The target is a GIY-YIG nuclease family protein from Kallipyga. The site in question spans several strands and their neighboring helices and loops, a surface rich in tyrosine, lysine and arginine.

Target sequence: MLNEKKTYTTYILKCSDGTYYTGYARSLEDRIRLHQEGRGAKYTRSRRPVRLAASWPFSSRSTAMKLEAAIKKCSHKEKEVLVQKKPSPKQMEEDFLKNNKSCS

Starting binder, 89 residues: MSLLEKAINILKKGVIEVNEGEFTEDWLNFLNEVLNDPEGFAHGEKGGMTEEDIVDDLLIRFKEAVEELPKKSQKKLEKTIKKVEKLLQ

Predicted complex (target, then binder):
Amino acid sequence: MLNEKKTYTTYILKCSDGTYYTGYARSLEDRIRLHQEGRGAKYTRSRRPVRLAASWPFSSRSTAMKLEAAIKKCSHKEKEVLVQKKPSPKQMEEDFLKNNKSCS
Amino acid sequence: MSLLEKAINILKKGVIEVNEGEFTEDWLNFLNEVLNDPEGFAHGEKGGMTEEDIVDDLLIRFKEAVEELPKKSQKKLEKTIKKVEKLLQ
Repeated sequence: MLNEKKTYTTYILKCSDGTYYTGYARSLEDRIRLHQEGRGAKYTRSRRPVRLAASWPFSSRSTAMKLEAAIKKCSHKEKEVLVQKKPSPKQMEEDFLKNNKSCS
Repeated sequence: MSLLEKAINILKKGVIEVNEGEFTEDWLNFLNEVLNDPEGFAHGEKGGMTEEDIVDDLLIRFKEAVEELPKKSQKKLEKTIKKVEKLLQ
């Protein structure tokens, strides 16, 4: 089947209070639906509605998890840059995982 | 022992026992990073998440990752998941 290859997506949501929530998921669409229903995470439940601000698909769970962790260390302004520029998944991996850089 | 430390220890024990190669290695590395820098794990901003928020999020992600394992491994990790769920009650 054409879709048997698994995808792991690192994502940033913008919450109703203007803050960002960073996560990763195998099914981004299902995960966002859970967040909107108040079943996604405690943090987002009280900060609904949420919207997808950026996402980066990968074929490796390890890569998606490591990128999530790296993004969580970014400041609000650094996350704003990521959301505005939306670097490619390859650029994100090179910038954050191979070069050990924080945001930008 | 804090709520976060308890949860991380339970998850570590489970992933070691199931011994699922890259899954185990990835989760051990991830859990160590969270334990060593919980503030850096904060999903939100302005002081981040509480320990309960962090544990809740860890559990949600763990359940999703476990669904991709062989069914024998999923079964072995059911008790790990239930132990962490009890911490959140």

All structures and effects on binding here come from computer predictions, and none is measured. Each mutant adds a single swap to the baseline, the best binder so far.

The binder's R61, in helix 4, packs against the target's Y24 and E68, forms a salt bridge with the latter and hydrogen-bonds to the backbone of T22. Is the R61->H mutant predicted to bind more strongly?

Yes, it is, and it becomes the baseline. Histidine keeps the packing on the target's Y24 and hydrogen-bonds to its backbone, while the binder's I60 settles against the target's A41. A compact ring may suit this spot, and it removes a positive charge that lay near the target's K72.

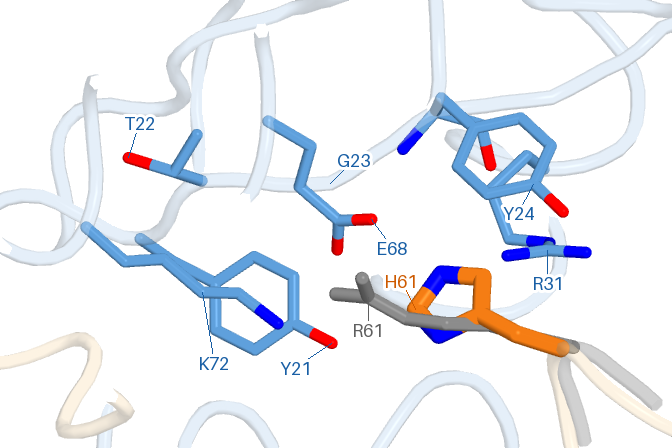
R61->H beside the target's T22, Y24, E68 and K72, with the old side chain gray, the new one orange and target residues blue. Only one of the repeated predictions is pictured each time, with dashes for its possible hydrogen bonds; a bond that most other predictions lack is treated as absent in the text.

A42, in the binder's helix 3, only grazes the target's K72. Suppose A42->R were introduced: what would happen to binding?

The model expects it to improve, so the swap is kept. The arginine finds no lasting partner on the target, though the binder's D57 now packs against the target's Y21. Any benefit is presumably indirect.

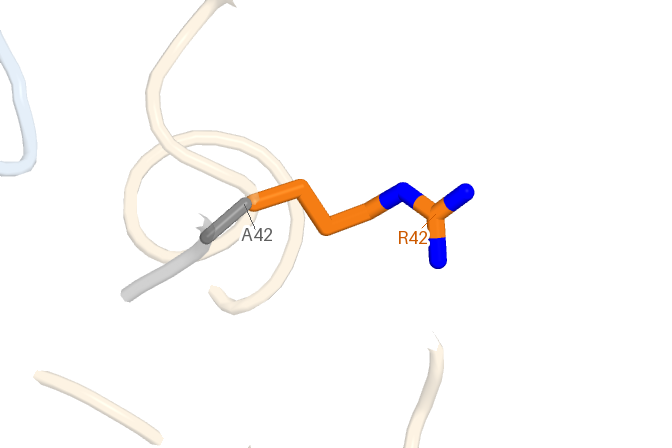
A42->R, with no target residue near enough to draw.

The binder's D56, in helix 4, lies against the target's K42 and hydrogen-bonds to its backbone. What happens to binding with D56->N?

Predicted binding drops sharply, and the swap is discarded. Asparagine hardly reaches that lysine, and the binder's D53 and D57 lose their packing on the target's Y43 and Y21. The two side chains are nearly the same size, so the negative charge probably holds this stretch in place.

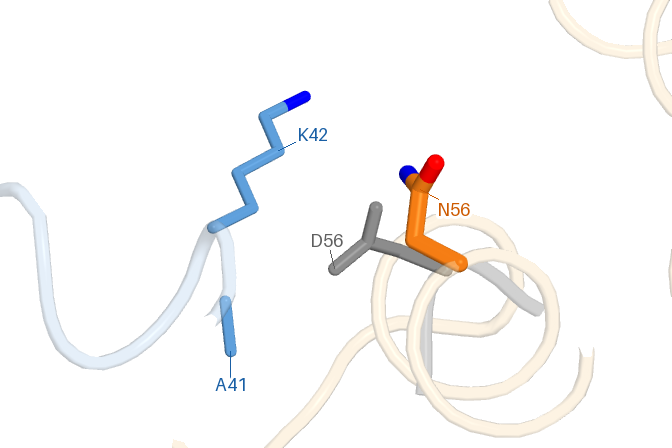
D56->N near the target's A41 and K42.

H43, in a binder loop, rests on the target's Y21, T22 and K72. What impact does H43->K have?

Computed binding strength is essentially unaffected, and the baseline stands. Lysine merely brushes the target's K72 and C74, which suggests that the histidine's packing contributes little.

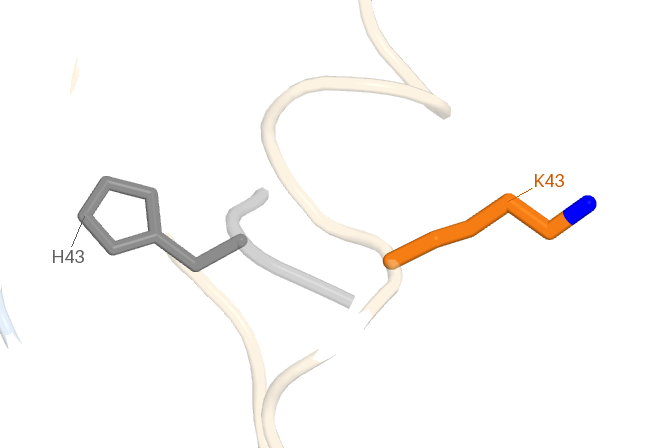
H43->K, with the old binder laid onto the new pose and no target residue close enough to show.

In the same loop, the binder's E45 packs on the target's T19, Y20 and H76, with a hydrogen bond to H76 and a salt bridge to K79. Could E45->V give a tighter hold?

No, the modelled hold is looser, so glutamate stays. Valine retains only the packing on the target's H76. A short, nonpolar side chain may sit poorly at this polar spot, though lost contacts need not be the whole cause.

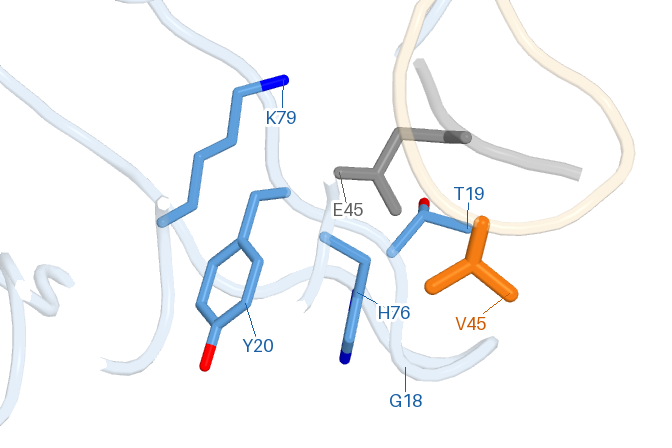
E45->V among the target's T19, Y20, H76 and K79.

E45->M replaces the same glutamate, with the same partners, by a longer nonpolar side chain. Is it beneficial, detrimental or neutral?

It is predicted to be detrimental and is also dropped. Methionine skims the target's Y20, Y21, T22, K72 and K79 without settling on any. Extra length evidently does not rescue a hydrophobic residue here.

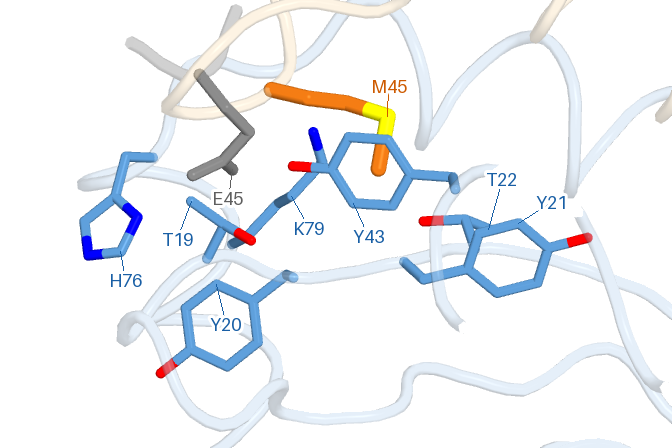
E45->M with the target's T19, Y20, Y21, H76 and K79.

The binder's D57, in helix 4, packs on and hydrogen-bonds to the target's Y21, and forms a salt bridge with its K72. Is the D57->E mutant predicted to bind more strongly?

No, it appears to bind far more weakly and is set aside. Glutamate keeps the target's Y21 and reaches A41 but loses the salt bridge. The binder's H43 gains hydrogen bonds, yet its E52, D53 and D56 lose contacts with the target's K42 and Y43. One extra methylene seems enough to unseat that part of the helix.

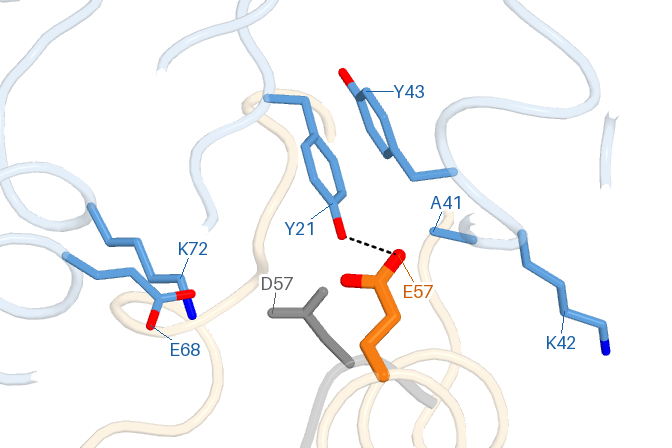
D57->E amid the target's Y21, A41, K42, Y43 and K72.

Farther along helix 4, the binder's E64 packs on the target's R26 and pairs with its R31. Suppose E64->M were introduced: how would binding respond?

The prediction shows little change, so the baseline remains. Methionine makes only glancing contact with the target's Y24 and R31, while the binder's H61 gains packing on the target's E68. The salt bridge appears dispensable.

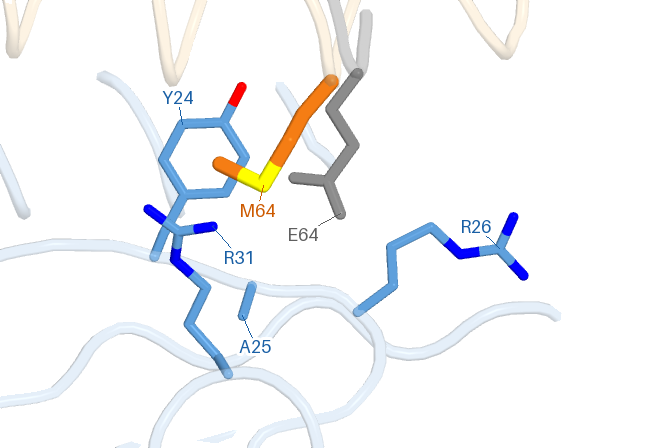
E64->M near the target's Y24, R26 and R31.

E33, in the binder's helix 2, forms a salt bridge with the target's K73. What happens to binding with E33->P?

Binding is computed to decrease, and the swap is not kept. Proline has no stable contact with the target. It removes the charge and tends to distort helices, and either effect could be responsible.

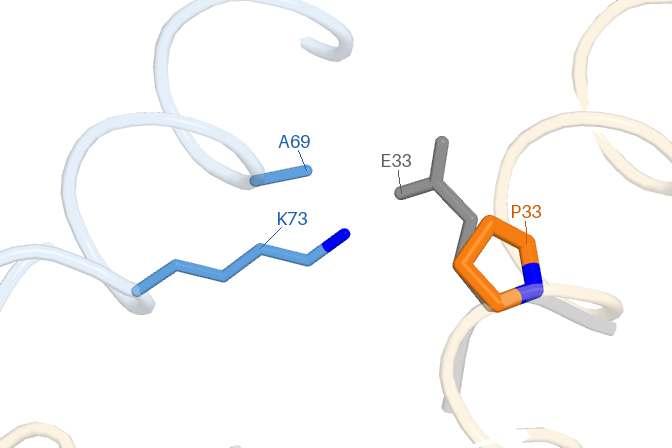
E33->P near the target's A69 and K73.

The binder's E68, in helix 4, packs on and hydrogen-bonds to the target's Y8, and forms salt bridges with the target's R26 and R61. How does E68->Y affect binding strength?

Predicted strength falls steeply, so the baseline is unchanged. Tyrosine packs on and hydrogen-bonds to the target's R26 alone, and the binder's A65 comes away from the target's R61. A neutral ring is probably a poor substitute for a carboxylate shared between two arginines.

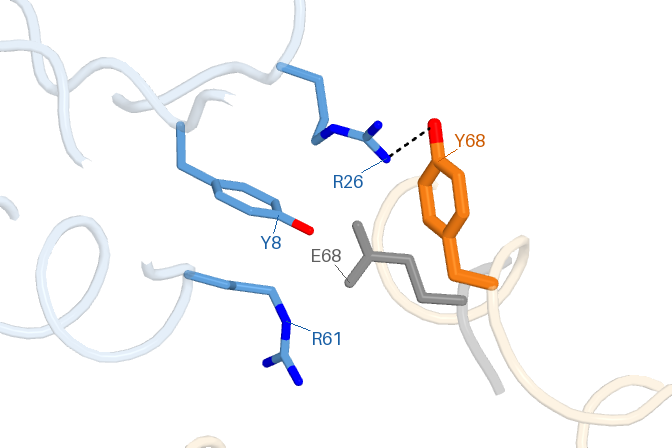
E68->Y with the target's Y8, R26 and R61.

F30, in the binder's helix 2, packs against the target's M65 and A69. Could F30->R tighten the hold?

Yes, the modelled hold is tighter, and this mutant becomes the baseline. Arginine still lies on the target's M65, hydrogen-bonds to its backbone and adds a salt bridge with the target's E68. Elsewhere, the binder's E64 gains packing on the target's A25, and its F41 leaves the target's K72. The likely advantage is a long stem that packs, tipped with a charge that finds an acidic partner.

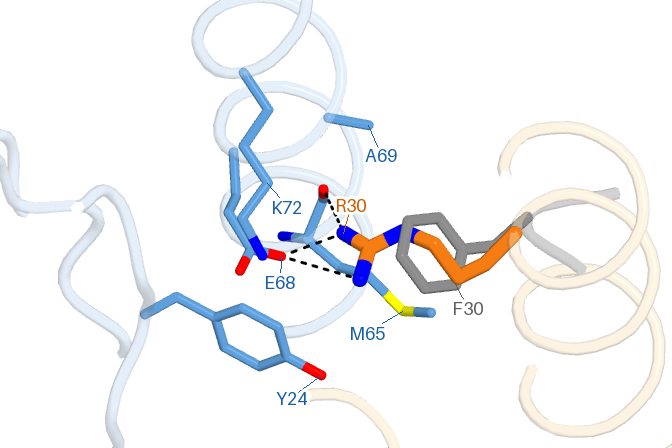
F30->R alongside the target's M65, E68, A69 and K72.

On this baseline, the binder's loop residue H43 packs only on the target's K72. Is H43->K now beneficial, detrimental or neutral?

It is again predicted to be neutral and is left out. Lysine rests on the target's K73, and the binder's F41 returns to the target's K72. The position seems to accept either side chain.

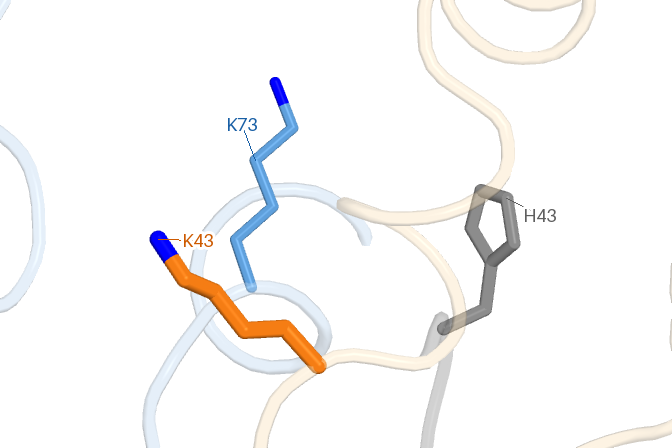
H43->K near the target's K73, with the old binder overlaid on the new pose.

The binder's H61, in helix 4, packs on the target's Y24 and hydrogen-bonds to its backbone. Is the H61->Y mutant predicted to bind more strongly?

No, it appears much weaker, and histidine is retained. Tyrosine packs on the target's G23 and Y24 but hydrogen-bonds to Y21 instead. The binder's loop gains hydrogen bonds, while its E33, D53 and D56 lose contacts with the target's K73, Y43 and K42. The larger, rigid ring probably shifts the whole binder.

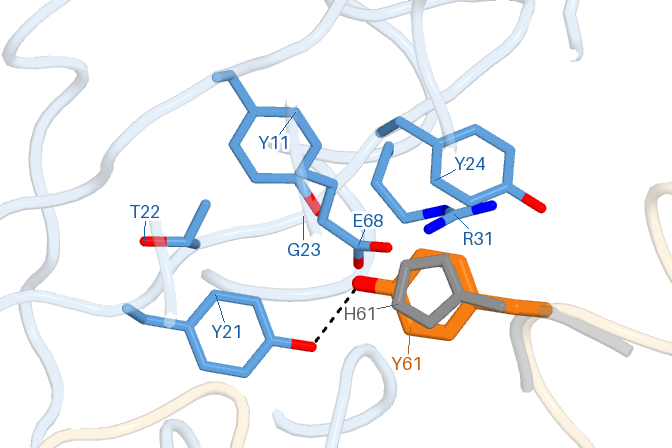
H61->Y among the target's Y21, T22, G23 and Y24.

The binder's loop residue E45 now packs on the target's T19, Y20 and H76, hydrogen-bonding to H76 and the Y20 backbone. Suppose E45->K reversed its charge: what would happen?

Binding is expected to change little, and the baseline stays. Lysine makes no lasting target contact, while the binder's R30 trades its hydrogen bond to the target's M65 for packing on A69. Lost glutamate contacts therefore do not readily explain the valine and methionine results. The loop may simply prefer a polar residue, although the baseline has also changed.

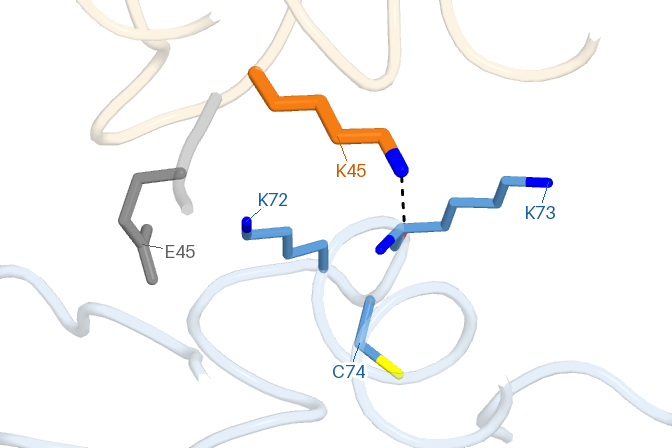
E45->K near the target's K72, K73 and C74, with the old binder laid onto the new pose.

In helix 4, the binder's E64 now packs on the target's A25 and R26 and hydrogen-bonds to the R26 backbone. What happens to binding with E64->K?

Predicted binding decreases greatly, and the swap is rejected. Lysine finds no stable partner, and the binder's E68 loses its packing on the target's R26. Since neutral methionine was tolerated, repulsion from the target's nearby arginines is the likely cause.

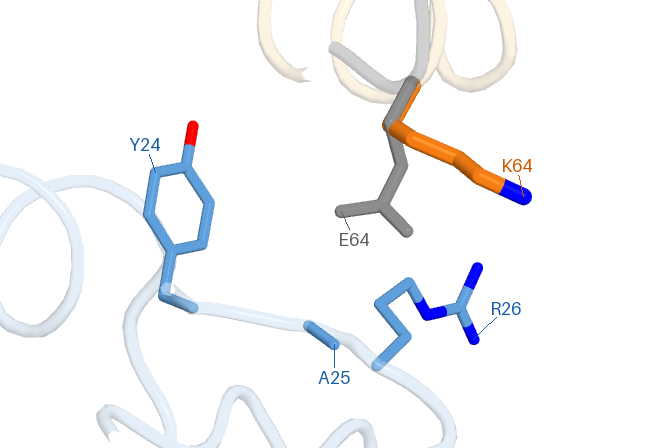
E64->K by the target's Y24, A25 and R26.

E64->D shortens that same side chain, which lies on the target's A25 and R26, but preserves its charge. What is the impact?

Computed strength is about the same, so glutamate remains. Aspartate forms salt bridges with the target's R26 and R61, while the binder's E68 loses its own bridge to that R26. The two acids seem to redistribute their partners without net gain.

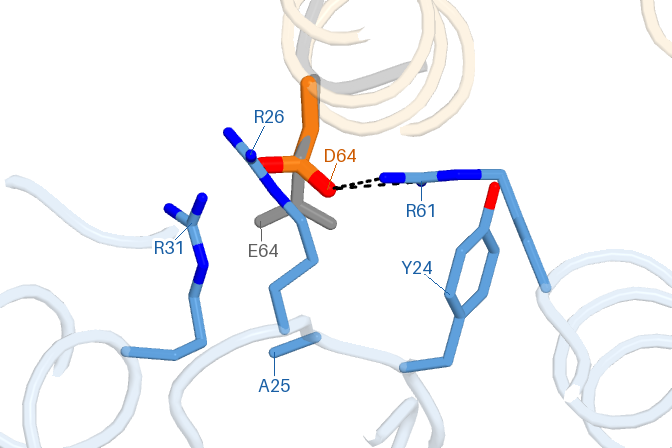
E64->D near the target's R26, R31 and R61.

The binder's R30, in helix 2, packs on the target's M65, hydrogen-bonds to its backbone and pairs with the target's E68. Could R30->K give a tighter hold?

No, the predicted hold stays similar, and arginine is kept. Lysine preserves the packing and salt bridge, and the binder's F41 regains the target's K72. The missing backbone hydrogen bond apparently matters little.

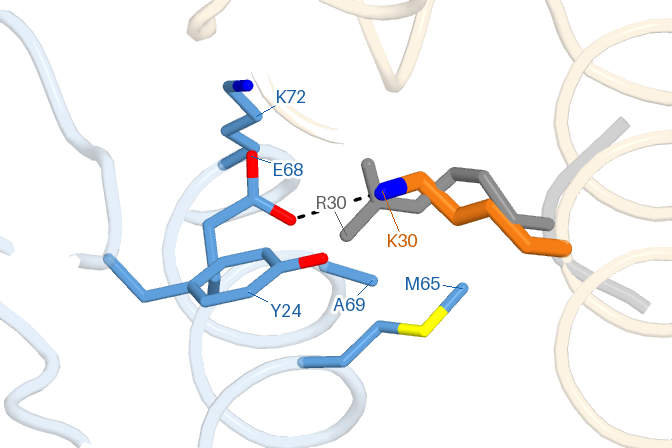
R30->K beside the target's M65, E68 and A69.

F41, in the binder's helix 3, has no steady contact with the target in the baseline. Is F41->M beneficial, detrimental or neutral?

It is predicted to be beneficial and is carried forward. Methionine packs on the target's K72, perhaps because a flexible chain follows the lysine's stem more easily than a ring does. The binder's R30 gains packing on the target's A69 but loses its backbone hydrogen bond, and the binder's E68 stops packing on the target's R26.

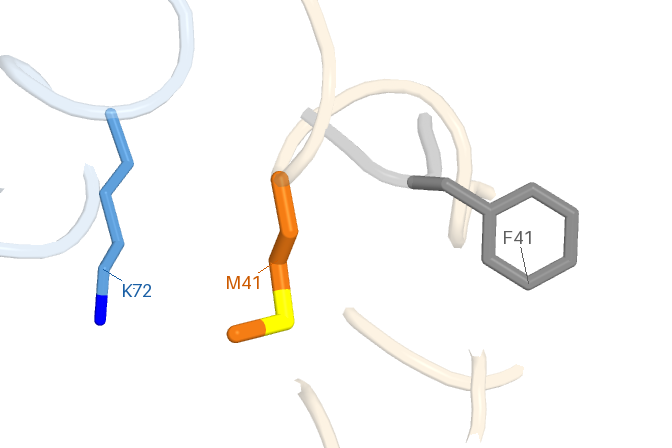
F41->M by the target's K72, with the old binder overlaid on the new pose.

The best design combines R61->H, A42->R, F30->R and F41->M. It is predicted to bind far better than the starting binder, with a confidently modelled interface.

Final sequence: MSLLEKAINILKKGVIEVNEGEFTEDWLNRLNEVLNDPEGMRHGEKGGMTEEDIVDDLLIHFKEAVEELPKKSQKKLEKTIKKVEKLLQ

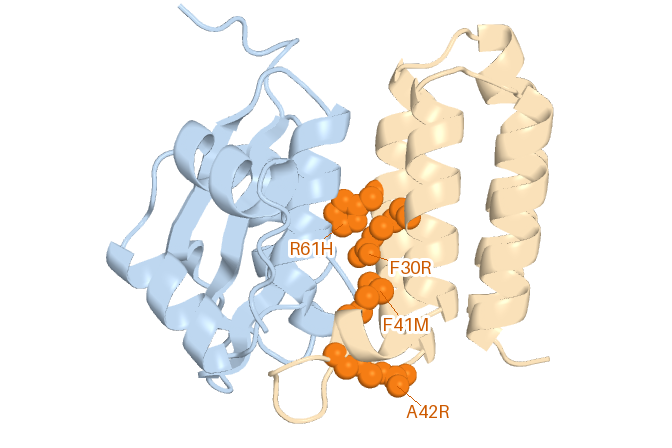
The final complex, with the target pale blue, the binder pale orange and side chains that differ from the start as orange spheres.

The predictions favor a binder whose helix 4 presents well-placed acids to this largely basic site: D56 against the target's K42, the short D57 between the target's Y21 and K72, and E68 between the target's R26 and R61. Binder position 61 does best with histidine against the target's Y24, while position 64 accepts an acid or methionine.

In helix 2, they favor arginine or lysine at position 30, lying across the target's M65 to reach its E68, and glutamate at 33 facing the target's K73. In helix 3, they favor methionine at 41 against the target's K72 and, for less clear reasons, arginine at 42. The binder's loop is more forgiving, accepting lysine at 43 or 45.

The binder swaps that the predictions disfavor are neutralizing D56, lengthening D57, tyrosine at 61 or 68, lysine at 64, proline at 33, and valine or methionine at 45.